# Shaping a minibinder against a semialdehyde dehydrogenase

The surface this binder covers is largely helical, with aromatic and aliphatic side chains interspersed with charged ones. It belongs to succinate-semialdehyde dehydrogenase/glutarate-semialdehyde dehydrogenase from Hyphomicrobiales, of which the sequence here may be one domain.

Target: MTAYPDTQLFIDGAWRPASTGRAIDVFDPATGRRIGSVAWADRADLDEALSAAERGFSIWSRTSAYDRAKLMRRAADILRGRADEIAIIMTMEQGKPLEQSRLETLAGADIIDWFAGEAQRAYGSR

Starting minibinder, 63 residues with three helices: MSERDRDGRLSFLSALEIAGRALADGMSGDSLEALFIELQRSSRSIAVSEALRIIFEVVSEAR

A model of the two together, with the target as the first chain:
Amino acid sequence: MTAYPDTQLFIDGAWRPASTGRAIDVFDPATGRRIGSVAWADRADLDEALSAAERGFSIWSRTSAYDRAKLMRRAADILRGRADEIAIIMTMEQGKPLEQSRLETLAGADIIDWFAGEAQRAYGSR
Amino acid sequence: MSERDRDGRLSFLSALEIAGRALADGMSGDSLEALFIELQRSSRSIAVSEALRIIFEVVSEAR
């Protein structure tokens, strides 16, 4: 059985650990085994992300509201398809019932769908 | 508003709401990468990080 994924930062178009290597480990309280980790960025990581964002963000800001909405809806669908995986993670790290975690994950996907619609209507999409 | 739990951590739904709004707005002044970092730090959550990863990998397919 593989552990939880070790989360990473998305900087300059690539996934990588924090520059210091710092992460916060998450353990399964029932077994004491490490589940995975949350990468812990420092100031240098944040500064690099802000510098890199101008390059990556220009593509997204040039994407039409229609195409942004289509991509956001596809992301929400993928999130729904992986809701069981994410709910297990949420339950293990927070201790809430699995059914509650699943409903919360699905609600998160619904939020992304809601904002996809807002992208098409907000701020002069008339 | 209960955007954070009682330990001060950003909730899953609040994190996705912030991300969704930034994506919908087209992020003309904000960095999606820096936002990702702030949401990871504020939530301290693998679940949030994985959900955001899914979203941003699809978003990064934009041309």
């Amino acid at each position: 059985m593989t552990a939880y994924p070790d989360t990473q930062l998305f900087i300059d178009g690539a996934w990588r650990p924090a520059s210091t290597g710092r992460a916060i480990d998450v353990f399964d309280p029932a077994t004491g085994r490490r589940i995975g980790s949350v990468a812990w960025a420092d100031r240098a990581d944040l500064d690099e992300a802000l510098s890199a964002a101008e390059r990556g963000f220009s593509i997204w800001s040039r994407t039409s509201a229609y195409d942004r909405a289509k991509l956001m809806r596809r992301a929400a669908d993928i999130l729904r398809g992986r809701a069981d995986e994410i709910a297990i993670i949420m339950t293990m790290e927070q201790g809430k019932p699995l059914e509650q975690s699943r409903l919360e994950t699905l609600a998160g996907a619904d939020i992304i769908d809601w904002f996809a619609g807002e992208a098409q209507r907000a701020y002069g999409s008339r | 508003m209960s955007e954070r739990d009682r330990d001060g951590r950003l909730s899953f739904l609040s994190a996705l709401e912030i991300a969704g709004r930034a994506l919908a707005d087209g992020m003309s002044g904000d960095s999606l990468e820096a936002l990702f970092i702030e949401l990871q730090r504020s939530s301290r959550s693998i679940a949030v990080s994985e959900a955001l990863r899914i979203i941003f990998e699809v978003v990064s397919e934009a041309r």

Every structure and binding effect described here is predicted by computer, not measured. Each design mutates the best design so far and is compared with it.

## Helix 1 and the starts of helices 2 and 3

The first design combines Leu16Met, Met27Glu, Gly29Met and Ile46Pro. Binder Leu16 rests on target Gly108 and Ile112, Met27 has no stable partner, and Gly29 grazes target Phe57. Binder Ile46 meets target Thr7, Val26, Gly36 and Ile89, with a backbone hydrogen bond to Glu93.

The set is predicted to strengthen binding, and all four mutations carry forward. Met29 lies against target Phe57 and Trp60, bonding backbone to backbone with the former. Met16 contacts target Gly108 and Ile111, Glu27 brushes target Trp60 and Ser61, and Pro46 meets target Tyr4, Val26 and Val38. Covering aromatic surface may help, though no mutation can be credited alone.

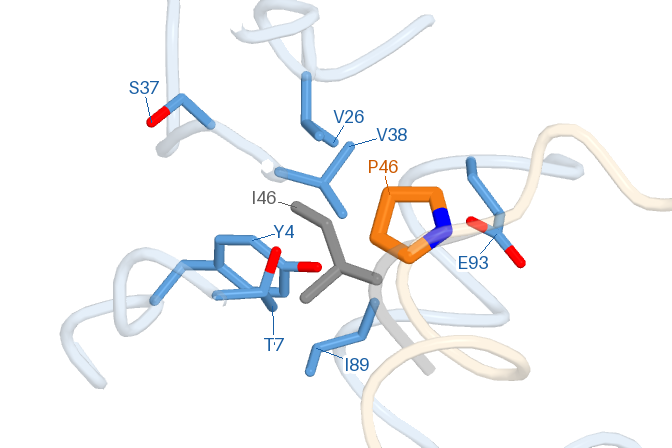
Ile46Pro near target Tyr4, Val26 and Val38, with the old side chain gray, the new one orange and target residues blue. Each close-up shows one of several predicted models, with close polar atoms joined by dashes; the discussion ignores those that don't recur across predictions.

Next come Arg21Tyr, Glu33Ala, Ala34Trp and Ile55Thr. On the target, the old residues respectively touch Phe115, Ala49, Leu46 (lightly), and Leu79 with Ile112. This design ranks worse. Tyr21 keeps its partner, but the other three make only glancing contacts. Small, polar threonine may suit the target's aliphatic patch less well than isoleucine.

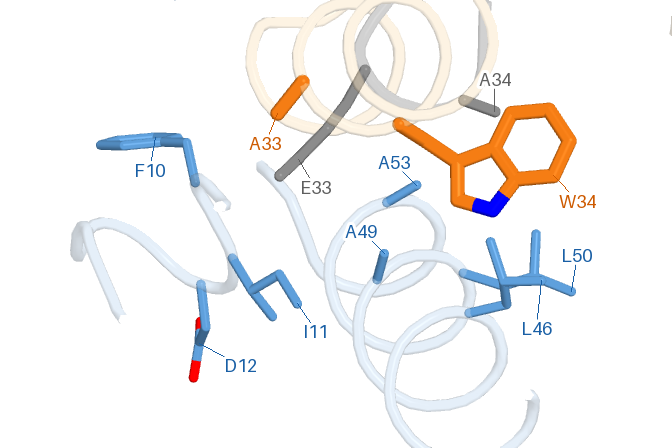
Glu33Ala and Ala34Trp near target Phe10, Leu46 and Ala49.

## The C-terminal ends of the helices

Val59Ala and Glu61Gln alter a valine resting on target Trp60 and a glutamate salt-bridged to target Arg74. Predicted binding is essentially unchanged, and neither is kept. Ala59 still reaches the tryptophan and Gln61 hydrogen-bonds to the arginine, which probably explains the tolerance.

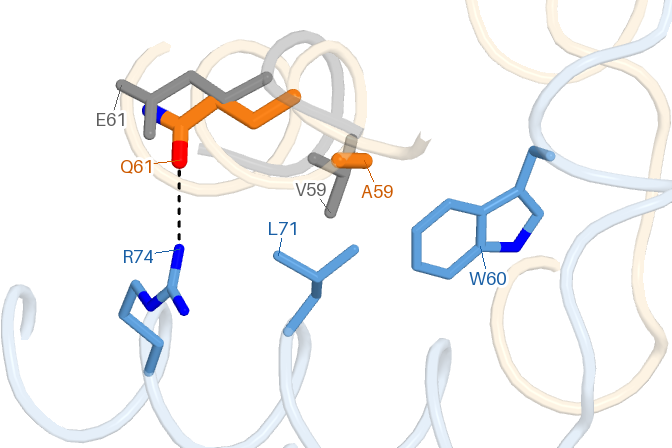
Val59Ala and Glu61Gln with target Trp60, Leu71 and Arg74.

Another design joins Leu13Trp, Ala24Trp, Met29Val and Ala34Trp. Leu13 lies on target Glu104, Ala107 and Ile111, and Ala24 on target Phe115 and Ala119, its backbone bonded to Arg68. Binder Met29 covers target Phe57 and Trp60, while Ala34 skims target Leu46.

The mutations are predicted to weaken binding. Trp24 adds contact and a hydrogen bond with target Glu118, but Trp13 loses target Glu104 and Val29 only grazes target Phe57. These losses may outweigh the gain.

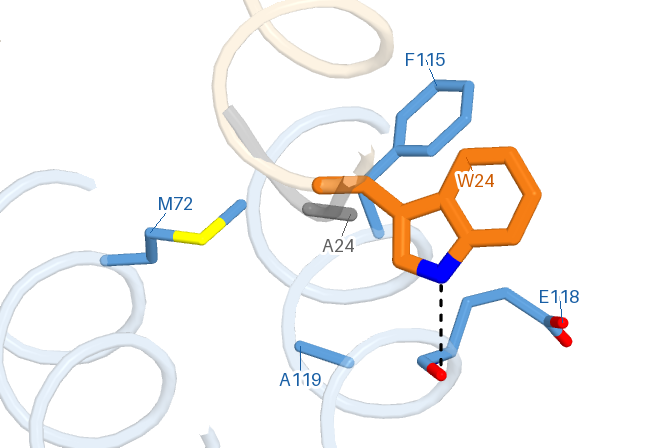
Ala24Trp beside target Phe115, Glu118 and Ala119.

Arg44Lys, in the loop after helix 2, comes with Phe56Ala. The old side chains lean on target Trp40 and Phe10, respectively. The design ranks about the same and is set aside. Neither replacement holds a lasting contact, suggesting that both interactions are dispensable.

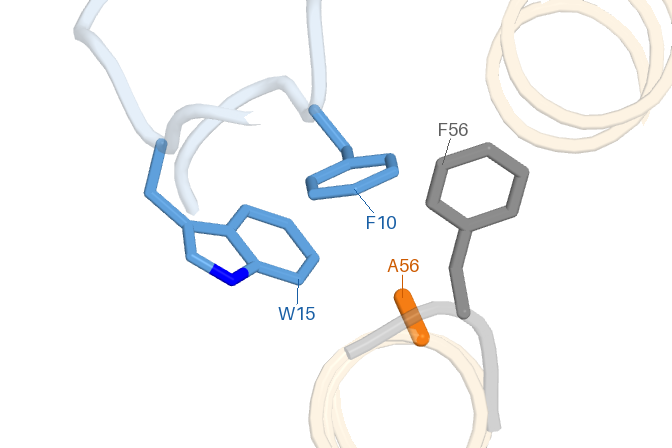
Phe56Ala with target Phe10 and Trp15.

## The target faces around Met90 and Phe57

Phe12Asn arrives with Glu27Leu, Glu33Asp and Gln40Glu. Binder Phe12 nestles among target Ile86, Met90, Glu104 and Thr105, and Glu33 touches target Ala49. Glu27 brushes target Trp60 and Ser61, as Gln40 does target Leu9 and Val38.

Binding is predicted to weaken. Asn12 hydrogen-bonds to target Glu104 but gives up the ring's packing, Leu27 stays marginal, and Asp33 and Glu40 find no stable partners. A hydrogen bond is probably poor compensation for lost nonpolar burial.

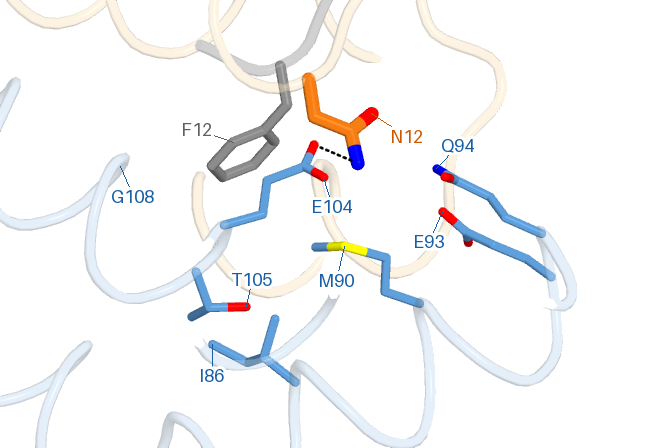
Phe12Asn among target Ile86, Met90, Glu104 and Thr105.

Asp30Glu and Val59Leu each add one carbon, to an aspartate lying on target Ala53 and Phe57 and a valine on target Trp60. The pair ranks worse. Leu59 retains the tryptophan, but binder Glu30 and Met29 both lose target Phe57. The longer acid may unsettle the start of helix 2, although leucine could share the cost.

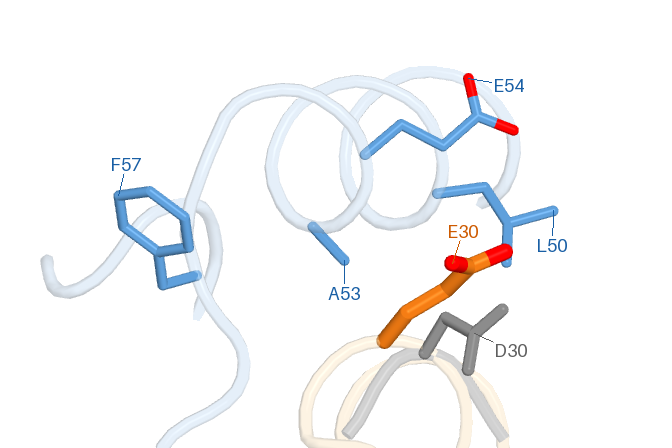
Asp30Glu next to target Ala53 and Phe57.

Phe12Lys and Glu27Tyr replace the ring beside target Ile86 and Met90 and the glutamate skirting target Trp60. Together they are predicted to weaken binding. Lys12 keeps target Met90 and forms a salt bridge with target Glu93, while Tyr27 remains peripheral. As with asparagine, a polar interaction seems unable to replace the ring's broad packing.

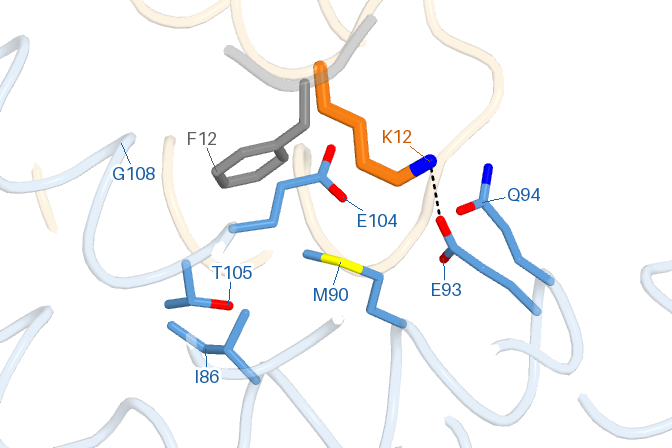
Phe12Lys with target Met90, Glu93 and Glu104.

The next design carries Met16Ile, Ala47Thr, Glu61Lys and Arg63Ile. Met16 sits on target Gly108 and Ile111, and Ala47 on target Ile89 and Met90. Binder Glu61 pairs with target Arg74, and Arg63 grazes target Ile59.

It ranks worse. Thr47 gains hydrogen bonds to target Met90 and Glu93, Ile16 adds target Ile112, and Ile63 settles on target Ile59. However, Lys61 loses the salt bridge and binder Phe12 loses target Ile86. Placing a positive charge near arginine, along with disturbed packing, may outweigh the new contacts.

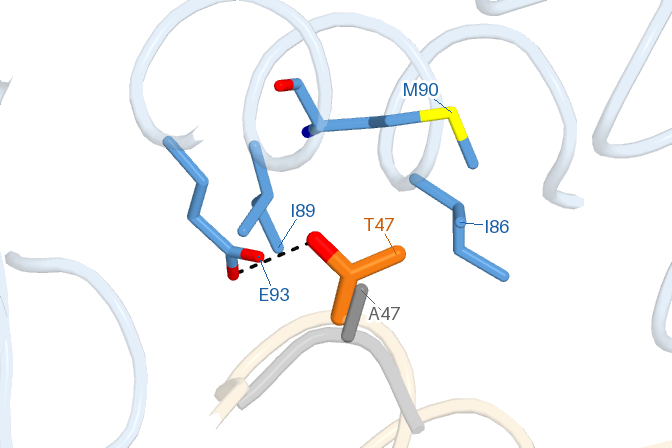
Ala47Thr beside target Ile89, Met90 and Glu93.

## Along helix 2

Leu13Ala and Leu32Ser remove leucines that cover target Glu104, Ala107 and Ile111, and target Trp60, respectively. Predicted binding weakens. Ala13 scarcely reaches the target, Ser32 meets target Phe10 instead, and binder Met29 also leaves the tryptophan. Both replacements are probably too short to bury the same surface.

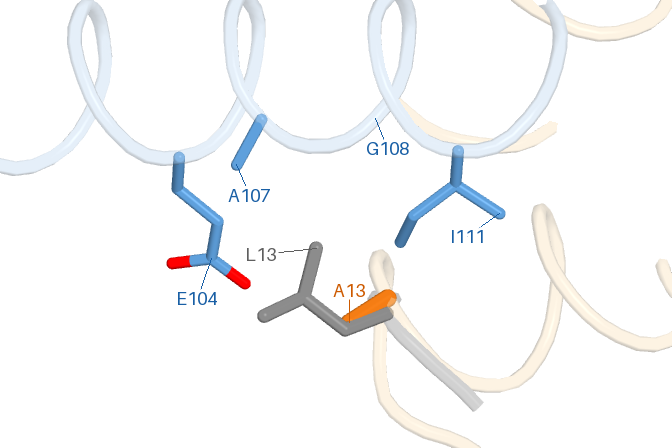
Leu13Ala facing target Glu104, Ala107 and Ile111.

Leu32Ala and Glu33Phe change neighbors that rest on target Trp60 and Ala49. This design ranks far worse. Ala32 has no stable contact and Phe33 lies on target Ala53, while binder Ala24 and Met29 lose their backbone hydrogen bonds to the target. Removing the leucine while adding bulk next door may disturb how the binder seats.

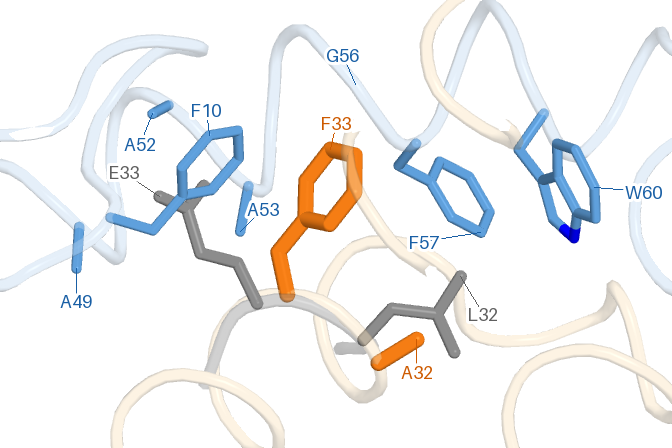
Leu32Ala and Glu33Phe near target Ala49, Ala53 and Trp60.

Ala34Phe and Arg44Leu replace an alanine skimming target Leu46 and an arginine against target Trp40. The result ranks worse. Phe34 finds no lasting partner, and Leu44 only brushes target Val38. Since Arg44Lys loses the tryptophan without evident cost, bulk at binder position 34 is the likelier cause, consistent with both Ala34Trp designs.

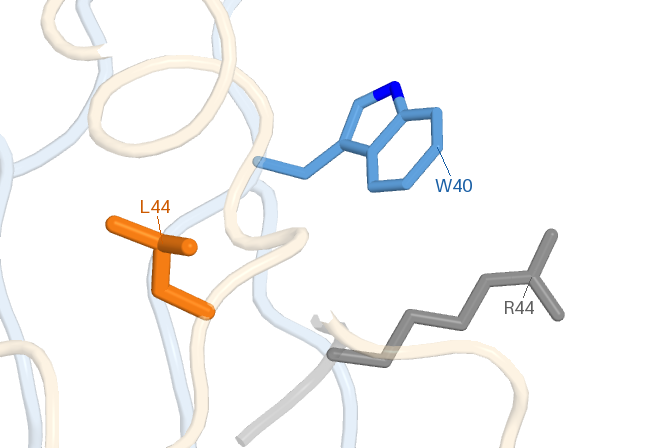
Arg44Leu with target Trp40.

## The rim of the interface

Ile18Arg and Asp25Arg both lie in helix 1, where Ile18 has no stable target contact and Asp25 grazes target Arg68. The pair is predicted to strengthen binding and carries forward. Arg18 remains free of the target, and Arg25 only brushes target Arg68 and Arg126. The contacts do not explain the gain. Binder Met29 even loses its packing and hydrogen bond with target Phe57, so these appear inessential.

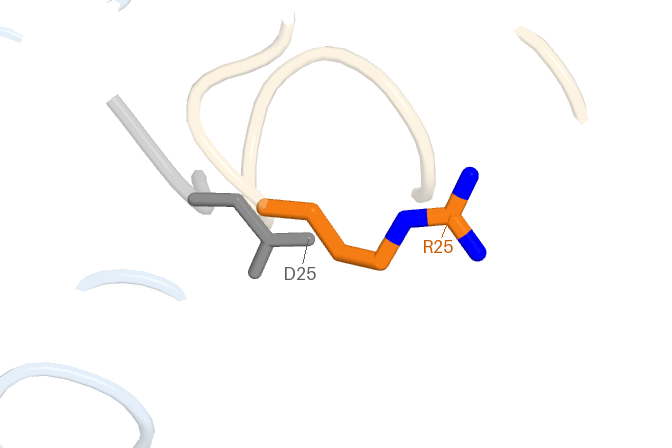
Asp25Arg, with no target residue near enough to draw.

Phe56Met and Ser60Arg affect helix 3 residues that lack stable target contacts in the best design so far. The ranking hardly moves, and neither is retained. The binder shifts its position, but neither new side chain engages the target, which may explain the indifference.

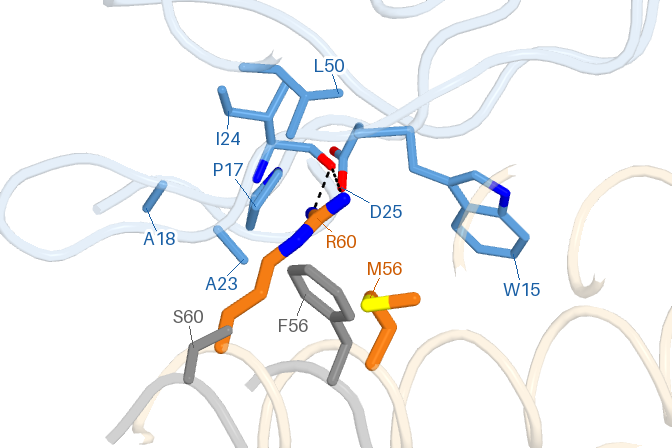
Phe56Met and Ser60Arg with target Trp15, Pro17 and Asp25.

Met1His changes a residue with no regular target partner, while Glu61Gln revisits the salt bridge to target Arg74. Predicted binding holds level, and the design is not adopted. His1 stays unengaged and Gln61 again hydrogen-bonds to the arginine, suggesting that a neutral acceptor suffices.

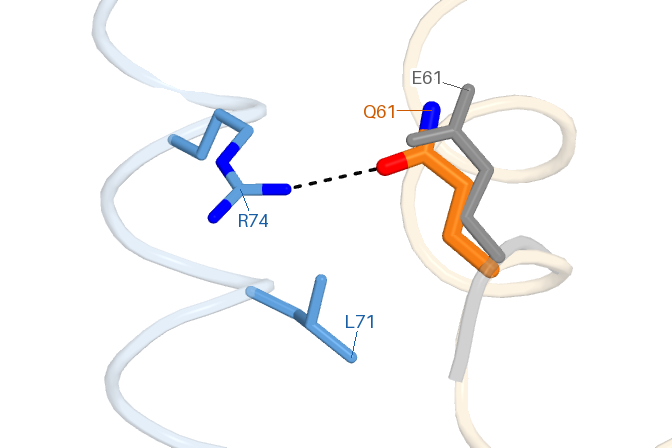
Glu61Gln near target Leu71 and Arg74, with the old binder laid onto the new pose.

Arg9Thr and Glu27Ala fall in loops, where Arg9 has no steady partner and Glu27 skims target Trp60 and Ser61. This design ranks worse. Contacts are unchanged and offer no explanation. Every design replacing Glu27 fares worse, hinting that its charge matters, though it never changes alone.

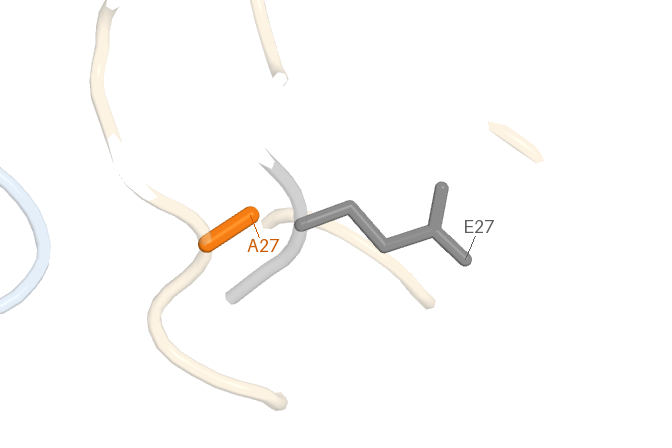
Glu27Ala, with no target residue close enough to show.

## The whole interface

The best design overall ranks better than the start and carries Leu16Met, Ile18Arg, Asp25Arg, Met27Glu, Gly29Met and Ile46Pro. Its interface is predicted with confidence.

Final sequence: MSERDRDGRLSFLSAMERAGRALARGESMDSLEALFIELQRSSRSPAVSEALRIIFEVVSEAR

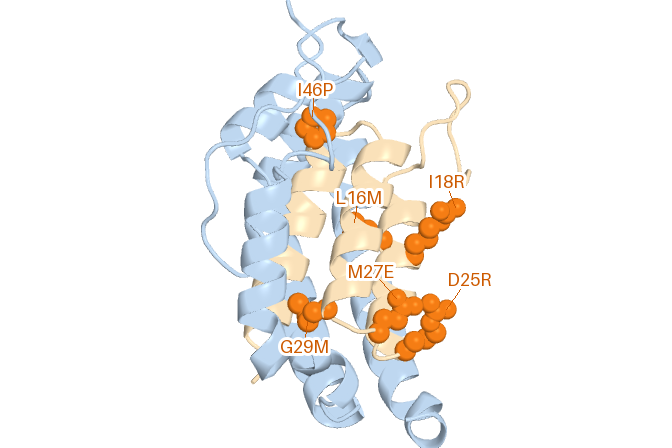
The final complex, with the target pale blue, the binder pale orange and side chains that differ from the start as orange spheres.

Because mutations come in groups, preferences at single positions remain inferences. The predictions favor broad nonpolar coverage: an aromatic ring at binder position 12 against target Ile86 and Met90, leucine and methionine at 13 and 16 against target Ile111, and binder Leu23, Met29 and Leu32 around target Trp60. On helix 3, aliphatic Ile54, Ile55 and Val58 cover the target helix bearing Ala75 and Leu79, and a small alanine at 47 fits against target Ile89 and Met90.

Among polar binder residues, the predictions favor glutamate or glutamine at 61 facing target Arg74, glutamate at 27, and the arginine pair at 18 and 25, while position 56 tolerates change. They disfavor designs with polar replacements at 12 or 55, short side chains at 13 or 32, bulky aromatics at 34, or lysine at 61, even when new hydrogen bonds or salt bridges appear.